Researcher: How does a binder grip helices crowded with glutamates, with arginines and small hydrophobic patches between them? That is the problem posed by this transcription elongation factor GreA/GreB N-terminal domain-containing protein from Nocardia.

The target is: MTRTGAELARLREERAELERTRTELARSIERVARVGSPAQGEEYVAAREEKALVQTRLDEIDAILDEG

The starting nanobody, numbered sequentially along its chain, is: QVQLVESGGGLVQPGGSLRLSCVASGFTDSSFIRYSMGWFRQAPGKEREGLSRIYSSSGSGTSYSDSVKGRFTISRDNAKNTVYLQMNSLKPEDTAVYYCARSDYDVDTGDFQIYWGQGTQVTVSS

Modelled complex:
């Protein structure tokens, strides 16, 4: 499959957005861990699970961009 | 009032398919908020598990957990403010309440806010 310059540009933009999201999720996880409240456990689980999904997509994008 | 409403759950035999829908309403665009939408599920006695997210308004940025990759597909219809989860090759271990979720990120503060739907039951049983 041949990727266009526009497709690669969209992937690089997506990658940049996801890197920011990963940083924000990491900060959120750190803040919740310091508080240690059971009442915030659902938010912590959600942030941790989403960060894992973001990392999966970043890895996929990196693989695509390394091909080009 | 912000709201996420799931639909499409039900009883299905192993190997079957279901398509979940999540209609979002009451959310407003803001230059200070980035967001993603997606699906979690929770079986009785287990932690809520992230399944899939969609990261761009065009629907091009998606991710999947290993447990569902290749079987589930997330998609979005912006005109209907709706996110879908197409679930194929369903197994008894997919039995759970499925939740639509939206995550908002304030670009200035880095604050994270998650909004949940009510959940829709999916039961995979022969």
């Amino acid at each position: 499959m041949t990727r266009t310059g526009a497709e690669l540009a969209r992937l690089r933009e997506e990658r940049a957005e996801l890197e920011r999201t990963r940083t924000e999720l990491a900060r959120s996880i750190e803040r919740v861990a310091r508080v240690g409240s059971p009442a915030q456990g659902e938010e912590y689980v959600a942030a941790r699970e989403e960060k894992a999904l973001v990392q999966t997509r970043l890895d996929e994008i990196d693989a695509i961009l390394d091909e080009g | 009032q912000v709201q996420l409403v799931e639909s499409g759950g039900g009883l299905v035999q192993p190997g079957g398919s279901l398509r979940l829908s999540c209609v979002a309403s009451g959310f407003t665009d803001s230059s200070f908020i980035r967001y993603s939408m997606g699906w979690f599920r929770q079986a009785p006695g287990k932690e809520r598990e992230g399944l899939s997210r969609i990261y761009s308004s065009s629907g091009s940025g998606t991710s999947y957990s290993d447990s569902v990759k290749g079987r589930f597909t997330i998609s979005r219809d912006n005109a209907k403010n709706t996110v879908y989860l197409q679930m194929n090759s369903l197994k008894p271990e997919d039995t759970a309440v499925y939740y639509c979720a939206r995550s908002d990120y304030d670009v200035d503060t880095g604050d994270f806010q998650i909004y949940w739907g009510q959940g829709t039951q999916v039961t995979v049983s022969s």

Modeller: Every structure and outcome here is a computed prediction, not a measurement.

Researcher: The first round combines Asp29Ser, Ser30Arg, Gly61Phe and Ser103Trp. Of these, only Ser103 in CDR3 has a firm contact, a hydrogen bond to target Glu50. Should I prioritize this variant?

Modeller: No, predicted binding falls, and no reliable pose emerges. Tryptophan may crowd target Glu50, but its effect isn't isolated.

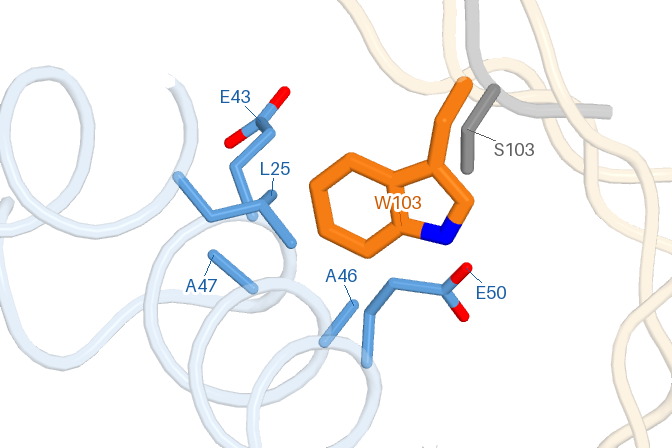
Ser103Trp near target Glu50, with the old side chain gray, the new orange and target residues blue. Dashes in these pictures mark polar contacts in a single prediction; the description keeps to bonds found in a majority of the models.

Researcher: Tyr55Leu changes a CDR2 residue resting against target Leu18 and Val54. Is it better, worse or the same?

Modeller: Worse, in the prediction, with no settled pose. Hydrophobicity alone seems insufficient here.

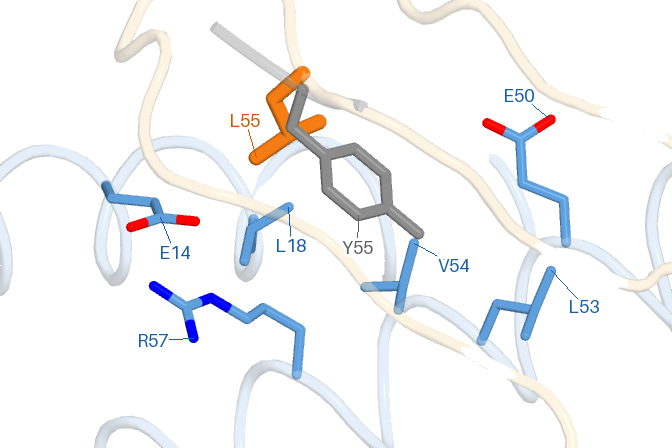
Tyr55Leu laid onto the earlier pose, near target Leu18 and Val54.

Researcher: Next come Arg34Asp, Gly61Asn, Thr62Trp and Asp111Gln. Arg34 in CDR1 forms salt bridges with target Glu17 and Glu24, and Asp111 with target Arg31; the others make only glancing contact. Is binding tighter?

Modeller: No, it is predicted to be weaker, and the placement is uncertain. Putting aspartate among glutamates plausibly contributes repulsion.

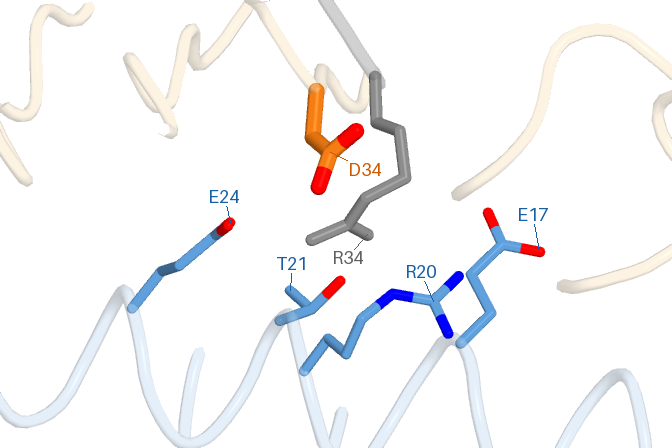
Arg34Asp near target Glu17 and Glu24.

Researcher: Ser103Asp alone replaces the serine bonded to target Glu50. True or false: it binds less tightly?

Modeller: True, as modelled. No convincing pose appears, perhaps because the two carboxylates repel.

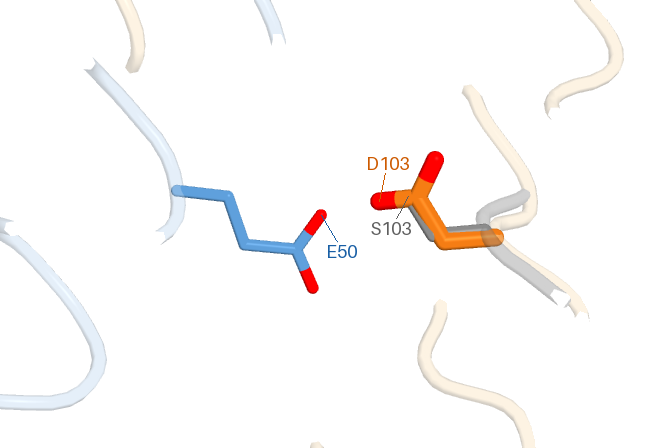
Ser103Asp laid onto the earlier pose, beside target Glu50.

Researcher: Tyr55Met replaces the ring lying against target Leu18 and Val54. Upgrade or downgrade?

Modeller: A predicted upgrade, so this becomes the working design. Met55 touches target Glu17, while binder Arg53 shifts its packing from target Glu50 to Val54. A flexible, unbranched chain may fit better than tyrosine or leucine.

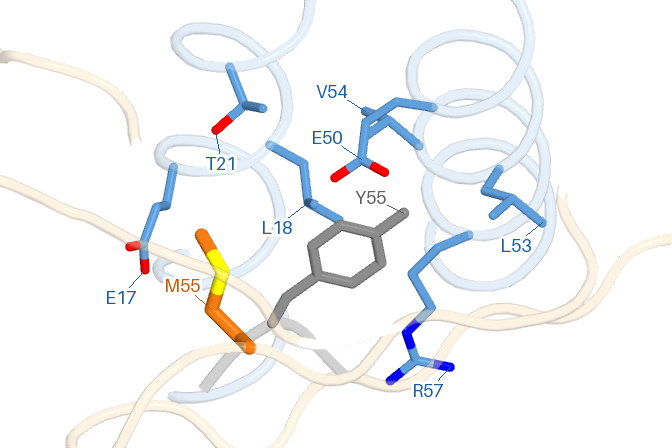
Tyr55Met near target Glu17, Leu18 and Val54.

Researcher: Ser103Asn puts an amide in place of the hydroxyl bonded to target Glu50. Is it a priority to make?

Modeller: No, predicted binding falls sharply, without a dependable pose. Asparagine is neutral, so geometry probably matters here as well as charge.

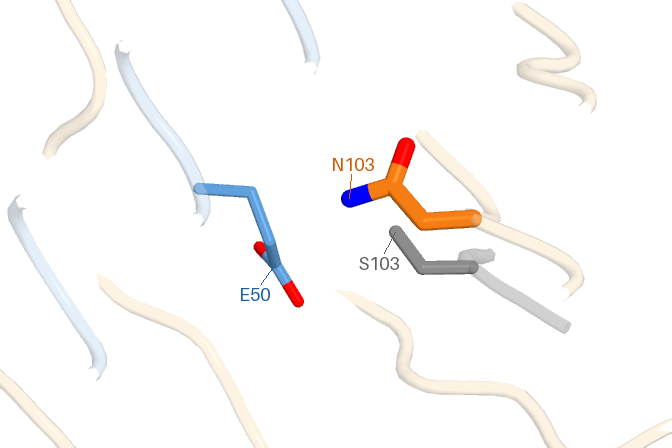
Ser103Asn beside target Glu50.

Researcher: Phe112Leu changes a CDR3 ring contacting target Leu25, Ser28 and Ala47. Better, worse or the same?

Modeller: Predicted binding is worse. Leucine reaches only target Ser28, suggesting it is too small to span the patch.

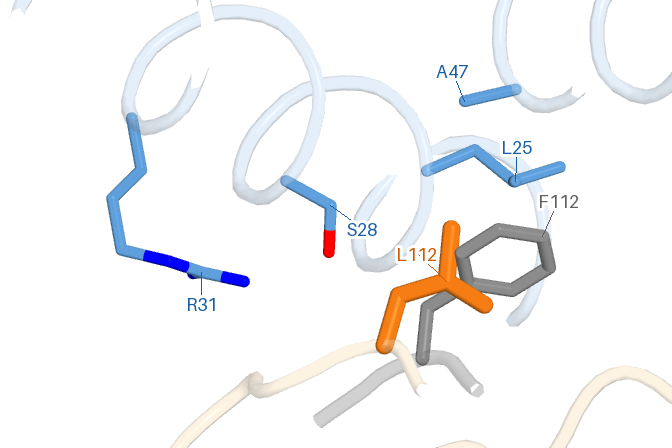
Phe112Leu near target Leu25, Ser28 and Ala47.

Researcher: Consider Asp29Ser, Ser103Gly, Tyr105Leu and Gly110Arg. Tyr105 lies against target Thr21, Glu24 and Leu25 and, like Ser103, hydrogen-bonds to target Glu50. Gly110 grazes the target, and Asp29 has no lasting contact. Does this bind more tightly?

Modeller: No, computed binding is weaker. The pose shifts, and although Arg110 pairs with target Glu24, both hydrogen bonds to Glu50 disappear and Leu105 covers less surface. Those losses may outweigh the gain.

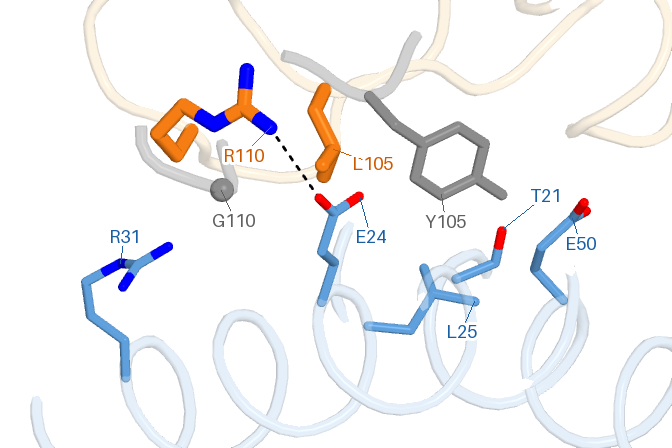
Tyr105Leu and Gly110Arg near target Glu24, Arg31 and Glu50.

Researcher: This round has Arg53His, Ser103Asn, Asp106His and Val107Tyr. Arg53 in CDR2 pairs with target Glu50, also Ser103's partner, and touches target Leu53 and Val54. The other two skim target Glu24. True or false: binding weakens?

Modeller: True, and greatly, in the prediction. No clear pose forms. Ser103Asn was already damaging alone, so the others' effects remain unknown.

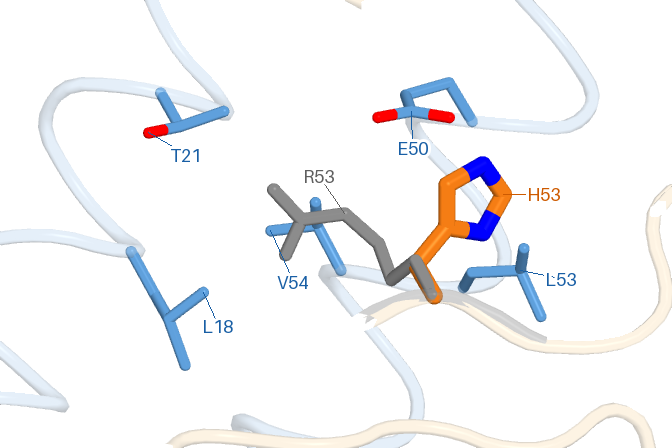
Arg53His laid onto the earlier pose, near target Glu50, Leu53 and Val54.

Researcher: Now take Phe32Gly, Met55Tyr, Ser103Arg and Asp111Tyr. Phe32 has no stable partner; the others contact target Glu17, Glu50 and Arg31, respectively. Upgrade or downgrade?

Modeller: A modelled downgrade. Arg103 forms a salt bridge with target Glu50, but Tyr111 only brushes target Arg31, and binder Tyr105 loses packing. Undoing the helpful methionine may contribute.

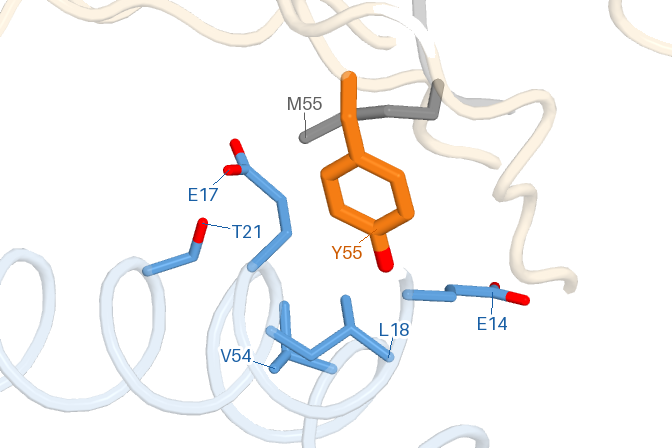
Met55Tyr near target Glu17, Leu18 and Val54.

Researcher: Ile114Ala shortens a CDR3 side chain touching target Ala46. Should I prioritize it?

Modeller: No, expected binding drops steeply, and the pose becomes uncertain. Isoleucine may supply hydrophobic contact or brace the loop.

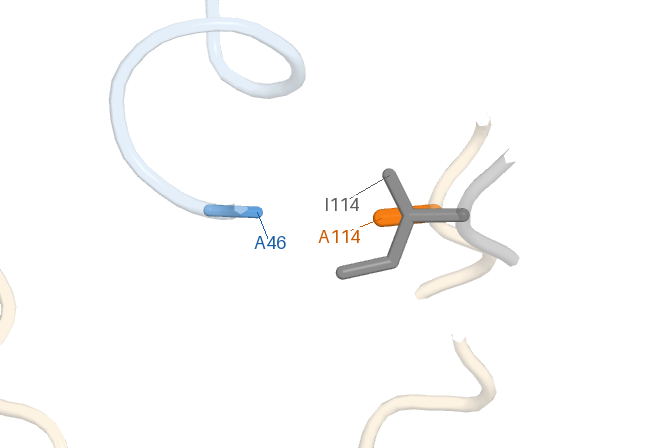
Ile114Ala beside target Ala46.

Researcher: What about Ser36Tyr, Arg53Tyr, Met55Lys and Ser103Lys? Met55 touches target Glu17, and the rest make polar contacts with target Glu50. Better, worse or the same?

Modeller: Far worse, by prediction, with no trustworthy pose. Replacing several partners of target Glu50 together may disrupt a network that added lysines cannot restore.

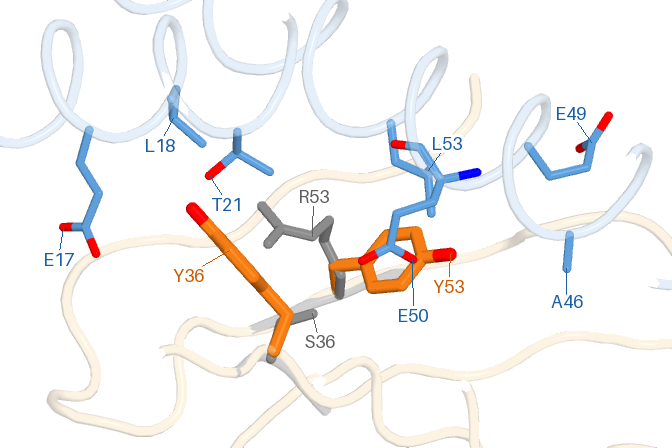
Arg53Tyr and Ser36Tyr laid onto the earlier pose, near target Glu50 and Leu53.

Researcher: Asp106His and Asp111Ile remove two CDR3 acids, the first grazing target Glu24, the second paired with target Arg31. Is binding tighter?

Modeller: Yes, it is predicted to be tighter, and both enter the working design. His106 has no steady contact, Ile111 only skims target Arg31, and binder Arg48 loses its bridge to target Glu42. The contacts don't explain the gain, though less negative charge may suit this acidic surface.

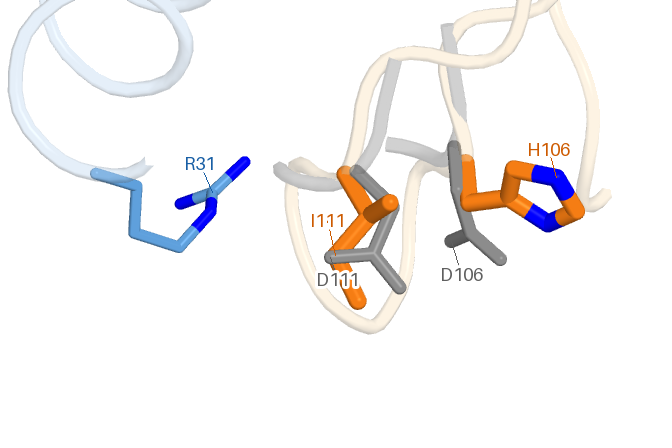
Asp111Ile and Asp106His with target Arg31.

Researcher: Next are Gly61Ser, Ser103Arg, His106Asp and Gly110Arg. Ser103 bonds to target Glu50, the glycines brush target Glu14 and Glu24, and His106 lacks a partner. True or false: this binds less tightly?

Modeller: False; modelled binding tightens, and all four carry forward. Ser61 hydrogen-bonds to target Glu14. Arg103 lies against target Leu25 and bridges Glu43 and Glu50, while binder Arg53 loses its salt bridge. Asp106 and Arg110 hardly touch the target. Arginine's reach plausibly helps, but it also appeared in a losing combination, so it cannot take sole credit.

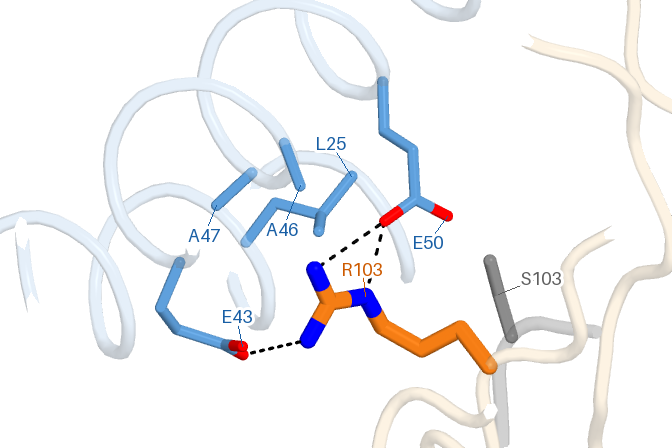
Ser103Arg near target Leu25, Glu43 and Glu50.

Researcher: Another round combines Arg34Lys, Ser61Gly, Thr62Ser and Arg103Pro. Arg34 contacts target Arg20, Thr21 and Glu24; Ser61 and Arg103 hold the glutamates just described, and Thr62 is peripheral. Upgrade or downgrade?

Modeller: A large predicted downgrade. Lys34 has no steady contact, Gly61 loses the hydrogen bond, and Pro103 merely rests against target Glu50. Losing several polar anchors is the likely cause.

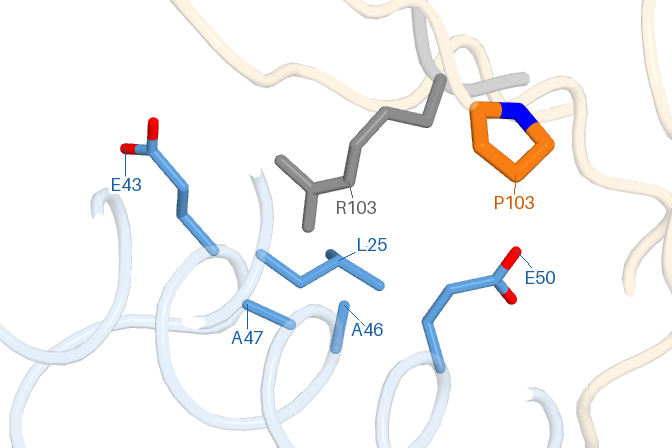
Arg103Pro near target Glu43 and Glu50.

Researcher: Gln113Tyr changes a CDR3 residue with no lasting target contact. Should I prioritize it?

Modeller: No, computed binding falls a long way. Tyr113 finds no partner either, but Arg103 loses target Glu43 and Met55 loses target Glu17, while Arg53 regains target Glu50. The substitution may act indirectly, through loop shape.

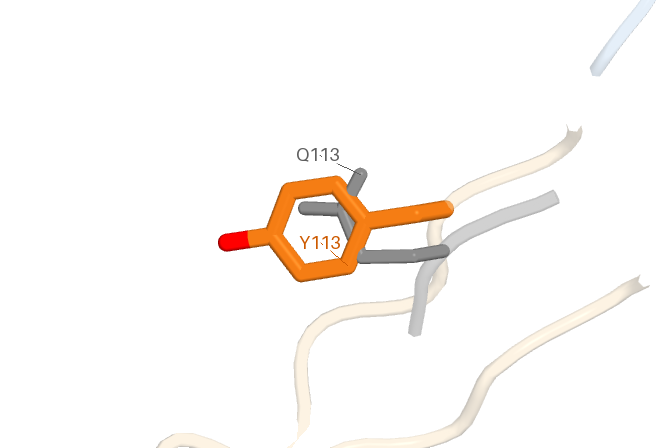
Gln113Tyr, with no target residue close enough to draw.

Researcher: Take Arg34Ser, Thr62Tyr, Arg103Ser and Tyr105Phe. The arginines pair with target Glu24, Glu43 and Glu50, Tyr105 bonds to that same Glu50, and Thr62 grazes the surface. Better, worse or the same?

Modeller: Much worse, as predicted, with no definite pose. Removing two positive charges and the Tyr105 hydroxyl probably leaves those glutamates short of partners.

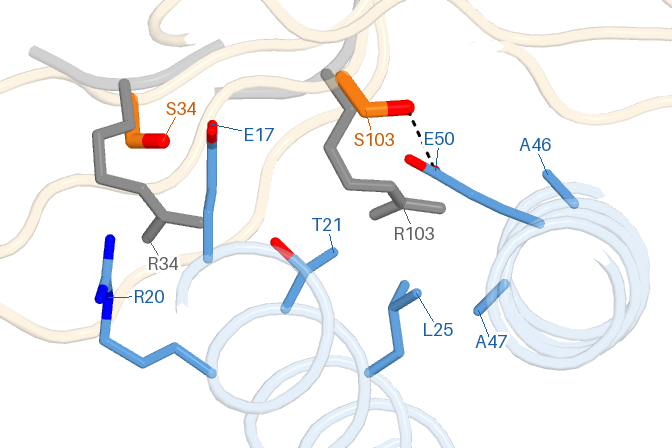
Arg34Ser and Arg103Ser near target Glu17, Thr21 and Glu50.

Researcher: Ser61Arg and Tyr105Leu replace the hydrogen-bond partners of target Glu14 and Glu50. Does this bind more tightly?

Modeller: No, predicted binding is far weaker. Arg61 pairs with target Glu17, but Leu105 retains only target Glu24. Losing tyrosine's ring and hydroxyl may dominate, although neither substitution is tested alone.

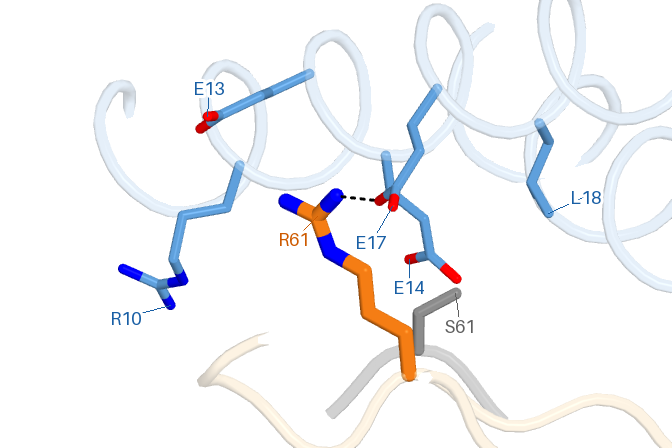
Ser61Arg near target Glu14 and Glu17.

Researcher: Which design is best overall?

Modeller: The one carrying Tyr55Met, Gly61Ser, Ser103Arg, Gly110Arg and Asp111Ile. Its predicted binding is far better than the starting design's, with moderate confidence in the interface.

Its sequence is: QVQLVESGGGLVQPGGSLRLSCVASGFTDSSFIRYSMGWFRQAPGKEREGLSRIMSSSGSSTSYSDSVKGRFTISRDNAKNTVYLQMNSLKPEDTAVYYCARRDYDVDTRIFQIYWGQGTQVTVSS

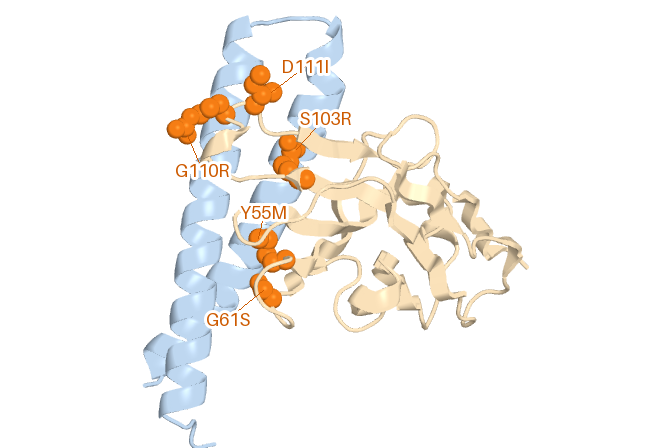
The final complex, with the target pale blue, the binder pale orange and changed side chains as orange spheres.

Researcher: So what does this target want from a binder?

Modeller: The predictions favor well-placed partners for its glutamates: arginine at binder positions 34 and 103, tyrosine at 105 and serine at 61, though that evidence comes from combined substitutions. Single substitutions support flexible methionine at 55, aromatic phenylalanine at 112, and keeping Gln113 and Ile114, although neither of those two steadily contacts the target in the final model. Binder Arg53 covers target Leu53 and Val54, framework Phe40 and Trp116 cover target Ala46, and framework Glu47 and Lys69 pair with target Arg48 and Glu60.

The predictions disfavor aspartate or asparagine at 103, leucine at 55, tyrosine at 113, smaller hydrophobic side chains at 112 or 114, and combinations that strip away the partners of target Glu50.